# Side-chain chemistry at an antibody interface with a UPF0033 domain

The site considered here, on a UPF0033 domain-containing protein from Cyanobacteriota, poses a mixed chemical problem. A glutamate-rich strand lies between a partly hydrophobic helix and a loop rich in amide side chains, and an antibody Fv must accommodate all three. Every structure and outcome below is an in silico prediction, with binding judged by a model's scoring of the interface.

Target sequence: MSDSPLSEHNYNNNQPFIADAHLDLRGTPCPINFVRTKLKLEQMPPNSLLEVWLDPGEPVEQVPDSLVMEGYQLESIEERQEFFSLLIRRPTSLSIMER

Starting Fv: VH: QVQLVQSGAEVKKPGSSVKVSCKASGYNIRLYAYHWVRQAPGQGLEWIGVIQVFFDKTAYNQKFKGRATITADKSTSTAYMELSSLRSEDTAVYYCARGEGVEPSGGGGFIVWGQGTLVTVSS VL: QIQLTQSPSSLSASVGDRVTITCSASSSVNYMYWYQQKPGKAPKAWIYKTSNLESGVPSRFSGSGSGTDYTLTISSLQPEDFATYYCQQGEGDDYTFGGGTKVEIK

In silico complex, binder last:
């Protein structure tokens, strides 16, 4: 239980990402897990990176899609032993490709 | 229980095409990258390409660009690889394999492998 | 495209021997992946992200390395370990394999 990184900083096989914050939502049902993720992201600076832990099943199958639909940037979904790790970036208005 | 089941062996003539399927039973096909890798008789492993359904992204080994097409069908949880303009040197066992998740920049390894599909190209 | 050179291409060893297989990349990579393949079978994931053993892989196996030089070591070879081992890198959309190392009975 050291304060060392939770993992090898390795959510991106090309270059490691270091999350700016972490949110453990295992045991948290939809849509509460989605709402908590959005609230956390909106409290973080633009371009910040959030790591979220989700249960298998409905959470990992729905929360990533919901976040992308809301305009958040999904950097990865990675399966761990009994859960999934999401890396989600709060976008800046300068990265918008819509319209 | 969780496995990749591939279509059966095929015998093809030079110049034709083959389409190999890979059914991802027990997976949400959107959560993982699906790769195709081949192995000619007595030879090593060669990466062909990848599909990431979540991101609508495909990428190919330059050697196969223009000949290989990788697709997926979410309703059947099945990935496909089609190789056109077949030559005798395309005789190989073709494997599908999935990674540990999805990442638009790519990368990583191959955790689960299908049983392989022998494609023989001869006249 | 990053090329991987495995050494040796084959080796003969006895049960109980320490075996070391090397994999050299033509340019730096972040991780190396290793696979075990027995004749007529699909490859099996063996070591991921350089040093992590896949589930069910015996602790006599280890992986190490960084940059361009990576190794797989079997501390005390067992009969079920005779197979071909492949290294693999995945940097972006560039996925390449080493040529394989066949481990045979002496």
């Amino acid at each position: 239980m050291s304060d060392s990184p939770l993992s090898e900083h390795n959510y991106n096989n090309n270059q490691p990402f270091i999350a700016d914050a972490h949110l453990d939502l295992r045991g948290t049902p939809c849509p509460i897990n989605f709402v908590r993720t959005k609230l956390k992201l909106e409290q973080m600076p633009p371009n910040s990176l959030l790591e979220v832990w989700l249960d298998p099943g409905e959470p990992v199958e729905q929360v990533p899609d919901s976040l992308v639909m809301e305009g958040y940037q999904l950097e990865s979904i990675e399966e761990r032993q009994e859960f999934f790790s999401l890396l989600i970036r709060r976008p800046t208005s300068l990265s918008i490709m819509e319209r | 229980q969780v496995q990749l089941v591939q279509s059966g062996a095929e015998v093809k003539k030079p110049g034709s095409s083959v389409k190999v399927s890979c059914k991802a039973s027990g997976y949400n096909i959107r959560l993982y990258a699906y790769h195709w890798v081949r192995q000619a008789p007595g030879q090593g492993l060669e990466w062909i390409g990848v599909i990431q359904v979540f991101f609508d992204k495909t990428a190919y080994n330059q050697k196969f660009k223009g000949r290989a097409t990788i697709t997926a069908d979410k309703s059947t949880s099945t990935a496909y690889m089609e190789l056109s303009s077949l030559r005798s040197e395309d005789t190989a066992v073709y494997y599908c394999a999935r990674g540990e998740g999805v990442e638009p920049s790519g990368g990583g390894g191959f955790i689960v492998w299908g049983q392989g599909t022998l494609v023989t190209v001869s006249s | 495209q990053i090329q991987l050179t495995q050494s040796p291409s084959s080796l003969s060893a006895s049960v109980g021997d320490r075996v070391t297989i090397t994999c050299s990349a033509s340019s730096s990579v972040n991780y190396m992946y290793w696979y075990q393949q027995k004749p007529g079978k699909a490859p099996k994931a063996w070591i991921y992200k350089t040093s992590n053993l896949e589930s069910g892989v015996p602790s006599r196996f280890s992986g190490s390395g960084s940059g361009t030089d990576y190794t797989l070591t079997i501390s005390s070879l067992q009969p079920e370990d005779f197979a071909t081992y492949y290294c693999q890198q995945g940097e972006g959309d560039d996925y390449t394999f080493g040529g394989g190392t066949k481990v045979e009975i002496k």

Numbering is sequential along each chain. Antibody residues are marked VH or VL, and all others belong to the target. Each mutant is compared with the parent, the best design up to that point.

## 1. VH R98E

With VH R98E, computed binding goes down sharply. In the parent, this CDR-H3 arginine forms a salt bridge with target E79, whereas the mutant cannot be placed reliably on the target. The charge reversal probably turns an attraction into a repulsion.

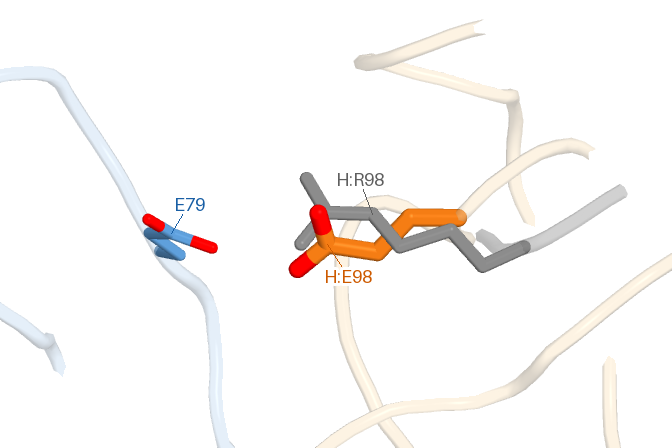
VH R98E beside target E79, with the old side chain in gray, the new one in orange and the target in blue. Each close-up shows one of several predicted models, with close polar atoms joined by dashes; the text follows the consensus of the predictions, so the two can differ.

## 2. VH G101H

The CDR-H3 substitution VH G101H scores below the parent. Glycine only grazes target I77 and E78. Histidine rests against E78, but the antibody shifts and VL Y31 loses its contact with target N13. The local gain may not repay that displacement.

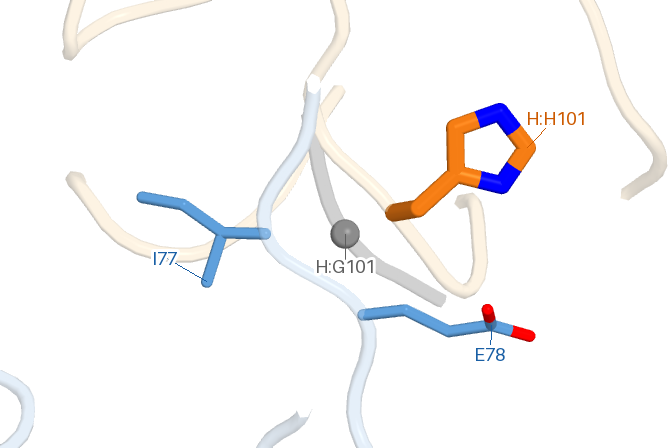
VH G101H with target I77 and E78.

## 3. VH G106Q

VH G106Q is computed to be strongly unfavorable. This CDR-H3 glycine makes only marginal contact with target N14, yet glutamine leaves no dependable model of the complex. The loop may need glycine's small size or its unusual backbone freedom.

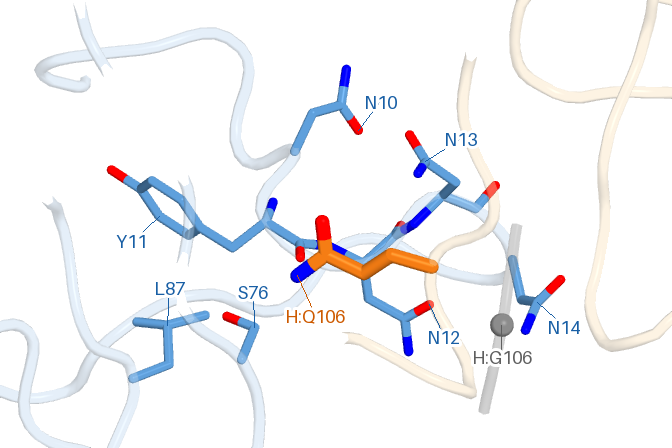
VH G106Q laid onto the parent's pose, near target N10 to N14, S76 and L87.

## 4. VH G108T

VH G108T, further along CDR-H3, scores far below the parent. The glycine just reaches target N13, and the mutant has no well-defined binding mode. A β-branched threonine plausibly crowds this spot or distorts the loop.

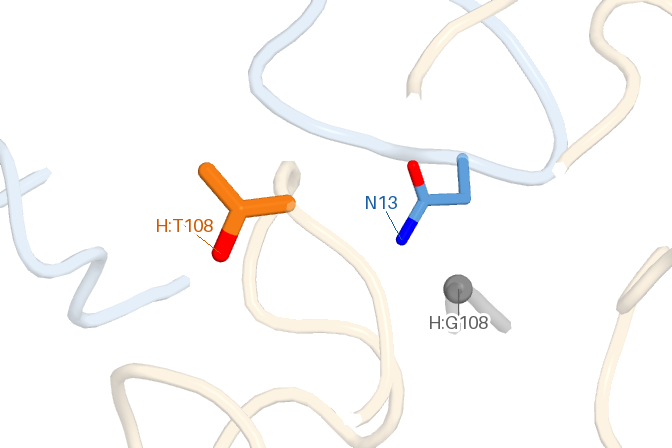
VH G108T superposed on the parent's pose, beside target N13.

## 5. VH G101I

VH G101I leaves computed binding essentially unchanged. Where glycine brushes target I77 and E78, isoleucine packs against I77 and hydrogen-bonds to it, backbone to backbone. The pose moves, bringing VH Y27 onto target P56, E79 and F84. However, VH F54 leaves I77, and VH E100 and VH V102 lose their backbone bonds to the strand. Gains and losses appear to cancel, so bulk alone is unlikely to explain the histidine result.

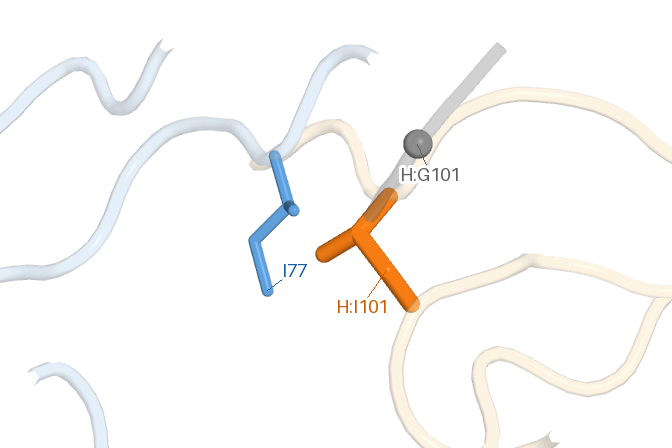
VH G101I at target I77, with the parent laid onto the new pose.

## 6. VL Y33Q/N52H

The double mutant VL Y33Q/N52H is far inferior by the score. In the parent, VL Y33 of CDR-L1 hydrogen-bonds to target N13, while VL N52 of CDR-L2 scarcely meets E8. The mutant yields no trustworthy pose. Loss of the tyrosine is a plausible cause, but neither substitution is tested alone.

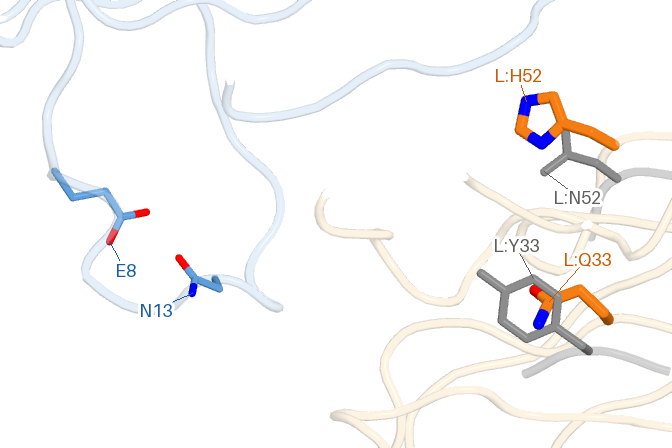
VL Y33Q/N52H with target E8 and N13.

## 7. VH S105N

VH S105N, in CDR-H3, scores about level with the parent. Serine hydrogen-bonds to target N14, whereas asparagine finds no lasting partner. The pose also shifts, and VL Y31 comes off target N13. These contacts apparently contribute little.

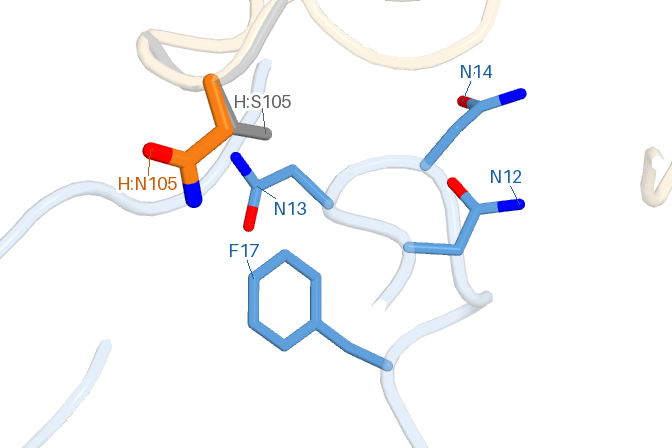
VH S105N near target N12, N13, N14 and F17.

## 8. VH Y32V/VL G90T

Computed binding goes down steeply with VH Y32V/VL G90T. The CDR-H1 tyrosine hydrogen-bonds to target E79 and lies against E79 and F84, while the CDR-L3 glycine lightly touches N13. No reliable complex emerges for the mutant. Valine offers neither ring nor hydroxyl, although the threonine may share responsibility.

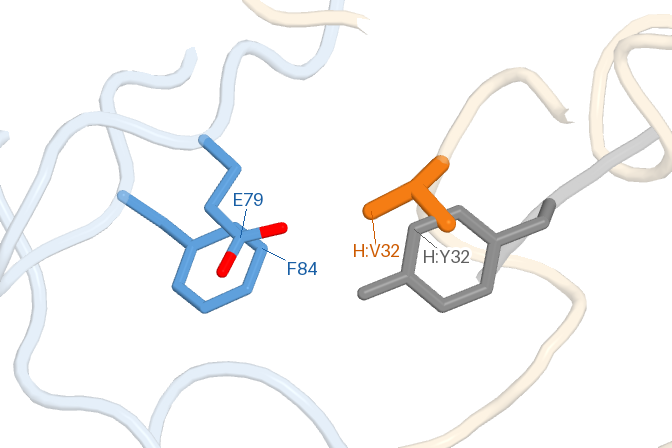
VH Y32V with target E79 and F84.

## 9. VH E100H

With VH E100H, computed binding goes up, and this mutant becomes the parent. The CDR-H3 glutamate pairs its backbone with that of target E79 but holds a negative charge close to E78. Histidine keeps the backbone hydrogen bond and removes the carboxylate. Relief of repulsion is the likely benefit, since no new contact appears.

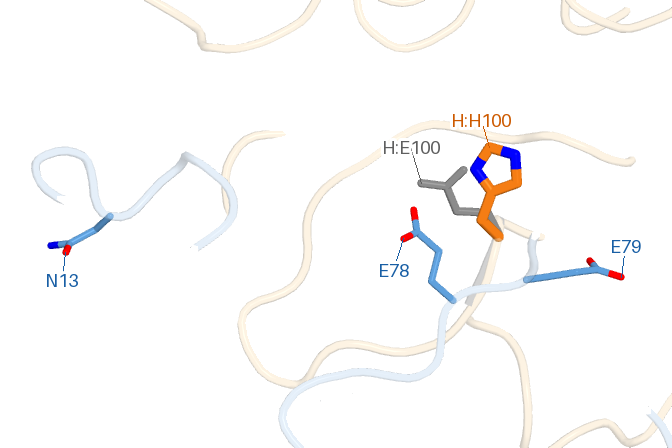
VH E100H among target N13, E78 and E79.

## 10. VH F54Y/VL Y31R

VH F54Y/VL Y31R is computed to be neutral and is not retained. In CDR-H2, the phenylalanine packs against target P64, D65, V68, L74 and I77. Tyrosine gives up P64 and V68 but hydrogen-bonds to the side chain and backbone of D65. In CDR-L1, arginine settles onto target P16, which VL Y31 only skims in this parent. VH Y27 also gains P56, E79 and F84, yet the added contacts bring no net advantage.

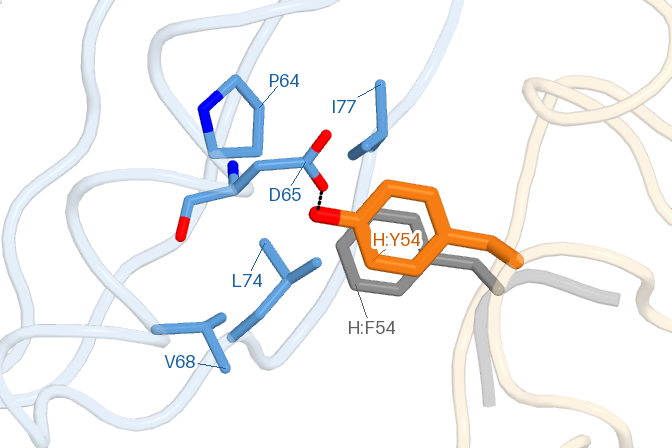
VH F54Y against target P64, D65, V68, L74 and I77.

## 11. VH Y32W/F55L

VH Y32W/F55L scores far below the parent. It alters both the tyrosine that engages target E79 and F84 and the CDR-H2 phenylalanine that covers L74, and the mutant's placement is uncertain. Tryptophan may be too large and leucine may fit L74 poorly, but their effects cannot be separated.

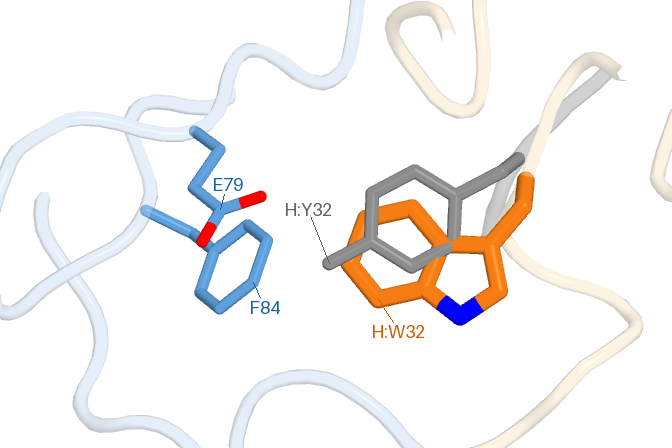
VH Y32W beside target E79 and F84.

## 12. VL Y31L

VL Y31L is equivalent by the score, and the parent stands. Leucine exchanges a glancing contact with target P16 for packing against N14. Elsewhere, VH E103 meets target N13 and the backbone of VL G90 hydrogen-bonds to N14. This light-chain position seems tolerant of quite different side chains.

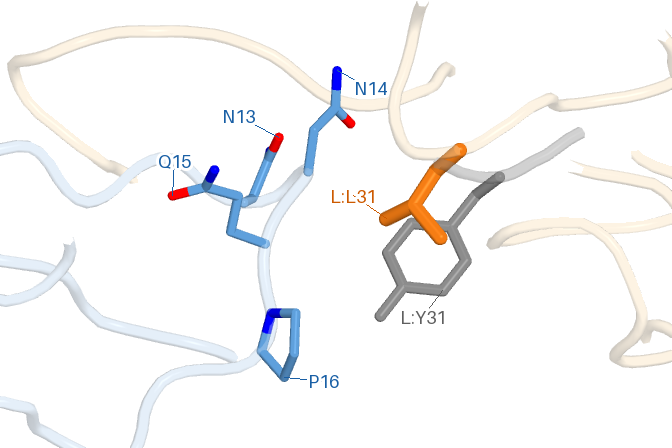
VL Y31L along target N13 to P16.

## 13. VH S105R

VH S105R is computed to be favorable and is carried forward. In this parent, the serine has no persistent target contact. Arginine hydrogen-bonds to the backbone of target N13 and Q15 and packs against F17, which VH E103 now also contacts. Its length and guanidinium donors probably let it reach loop carbonyls that serine and asparagine cannot.

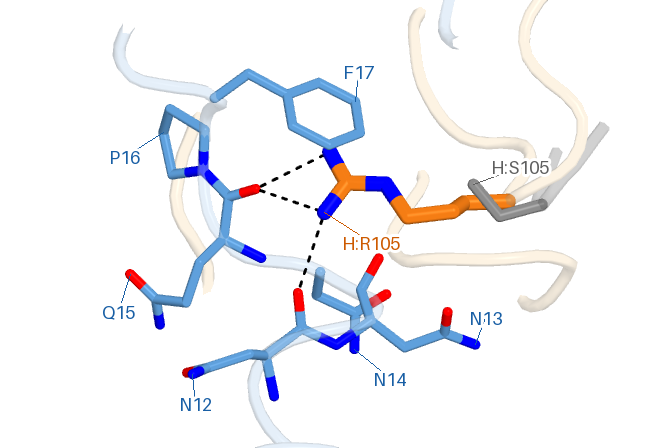
VH S105R with the target loop from N12 to F17.

## 14. VH F54Y

On its own, VH F54Y scores about the same as the parent and is not kept. Tyrosine retains target L74 and I77 but trades packing against P64, D65 and V68 for a hydrogen bond to D65. The polar gain seems to balance the lost packing.

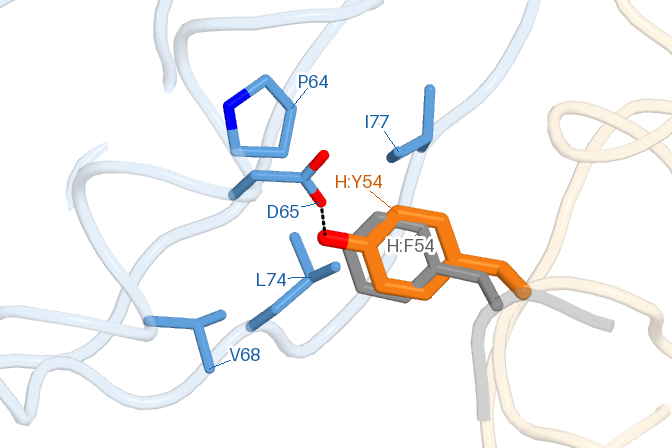
VH F54Y with target P64, D65, V68, L74 and I77.

## 15. VH R98P/E103R

VH R98P/E103R is inferior by the score. Proline forfeits the salt bridge to target E79 and makes no stable contact. VH R103 forms a salt bridge with E78, replacing the glutamate's packing against F17 and S76. Meanwhile, VH R105 gains a salt bridge to E75 but loses its bond to Q15, VH N28 switches from packing to hydrogen bonding with E61, and VH L31 reaches I77. The new ion pairs may not compensate for losing VH R98, or proline may strain the loop.

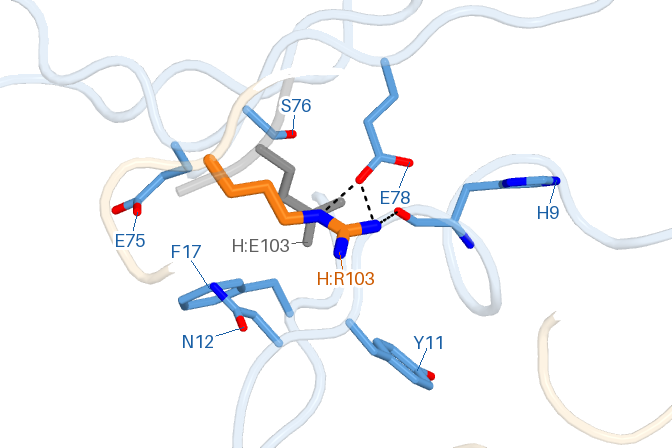
VH E103R with nearby target residues, including F17, E75, S76 and E78.

## 16. VH F55Y

VH F55Y is computed to be highly unfavorable. Phenylalanine sits against target L74, which tyrosine hardly reaches. VH E103 also loses F17 and S76, while VL N30 gains packing against N14. A hydroxyl may be costly to bury beside leucine, although these modest contact changes do not fully explain so large a drop.

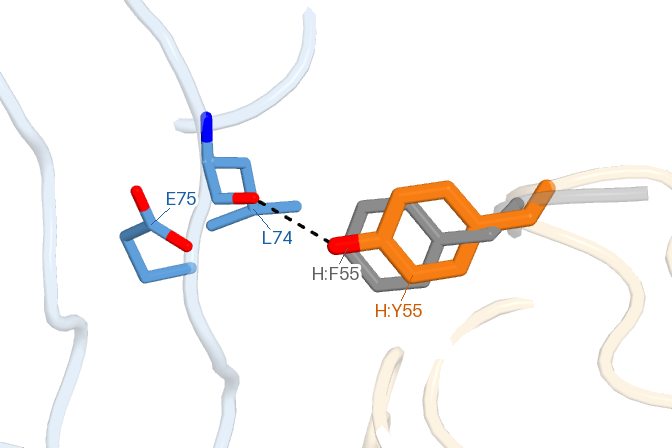
VH F55Y near target L74 and E75.

## 17. VH R105Y

Computed binding goes down with VH R105Y. Tyrosine preserves the packing against target F17 but loses arginine's hydrogen bonds to the N13 and Q15 backbone. In the shifted pose, VL Y31 and VL G90 engage N14, and VH E103 leaves F17. This suggests that arginine's value lies at least partly in its hydrogen bonds.

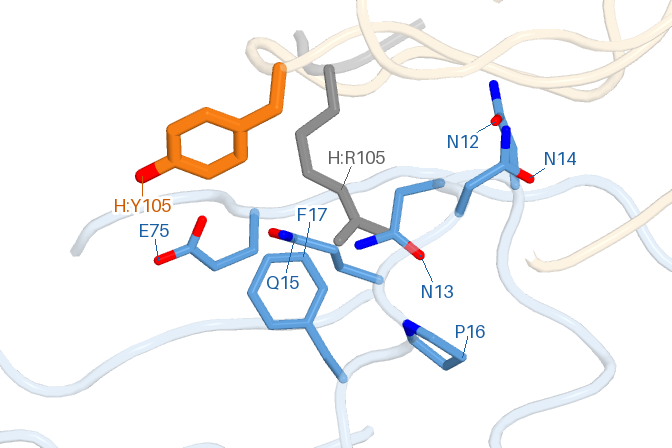
VH R105Y with target N12 to F17 and E75.

## 18. VH H100N/P104R

VH H100N/P104R scores above the parent and replaces it. Asparagine keeps the backbone pairing with target E79 and adds a side-chain hydrogen bond to that residue's backbone. Where proline only grazes L74 and E75, arginine packs against Q73 and E75 and forms a salt bridge with E75. It also pairs with the E75 backbone, plausibly using the amide hydrogen that proline lacks. VH E103 loses F17 and S76 and now lies near the like charge of E75. Either substitution, or both, could account for the gain.

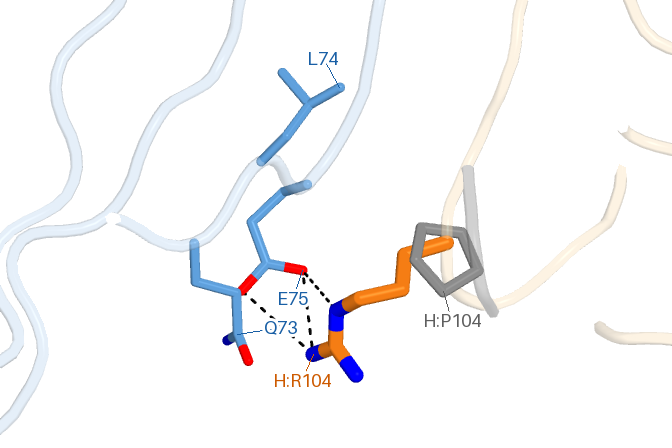
VH P104R against target Q73, L74 and E75.

## The resulting design and the demands of the site

The best design carries VH E100N/P104R/S105R relative to the start. It scores far above the starting Fv, and its interface is predicted with confidence.

Final Fv: VH: QVQLVQSGAEVKKPGSSVKVSCKASGYNIRLYAYHWVRQAPGQGLEWIGVIQVFFDKTAYNQKFKGRATITADKSTSTAYMELSSLRSEDTAVYYCARGNGVERRGGGGFIVWGQGTLVTVSS VL: QIQLTQSPSSLSASVGDRVTITCSASSSVNYMYWYQQKPGKAPKAWIYKTSNLESGVPSRFSGSGSGTDYTLTISSLQPEDFATYYCQQGEGDDYTFGGGTKVEIK

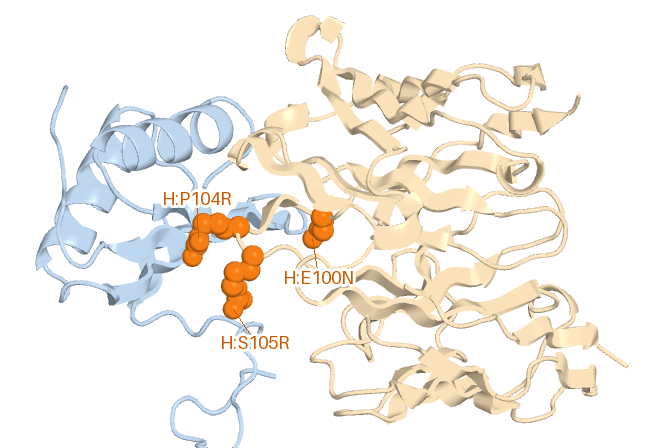
The whole final complex, with the target in pale blue, the antibody in pale orange and side chains that differ from the start as orange spheres.

The predictions favor a CDR-H3 that pairs with the target's acidic strand and complements its charge. The backbones of VH N100, VH V102 and VH R104 bond to E79, I77 and E75, respectively, while VH R98, VL K49 and VH R104 form salt bridges with E79, E78 and E75. An uncharged polar residue is preferred to glutamate at VH 100, and a long hydrogen-bond donor such as arginine suits the target loop beside VH 105.

Aromatic residues carry much of the remaining modelled interface: VH Y27 and VH Y32 at target E79 and F84, phenylalanine or tyrosine at VH 54 between helix and strand, and phenylalanine at VH 55 against L74. VL 31 appears permissive. The predictions disfavor an acid at VH 98, histidine at VH 101, a ring hydroxyl at VH 55, and the larger residues tried in place of VH G106 and VH G108. They also support keeping VH Y32 and VL Y33, although that evidence comes only from double mutants.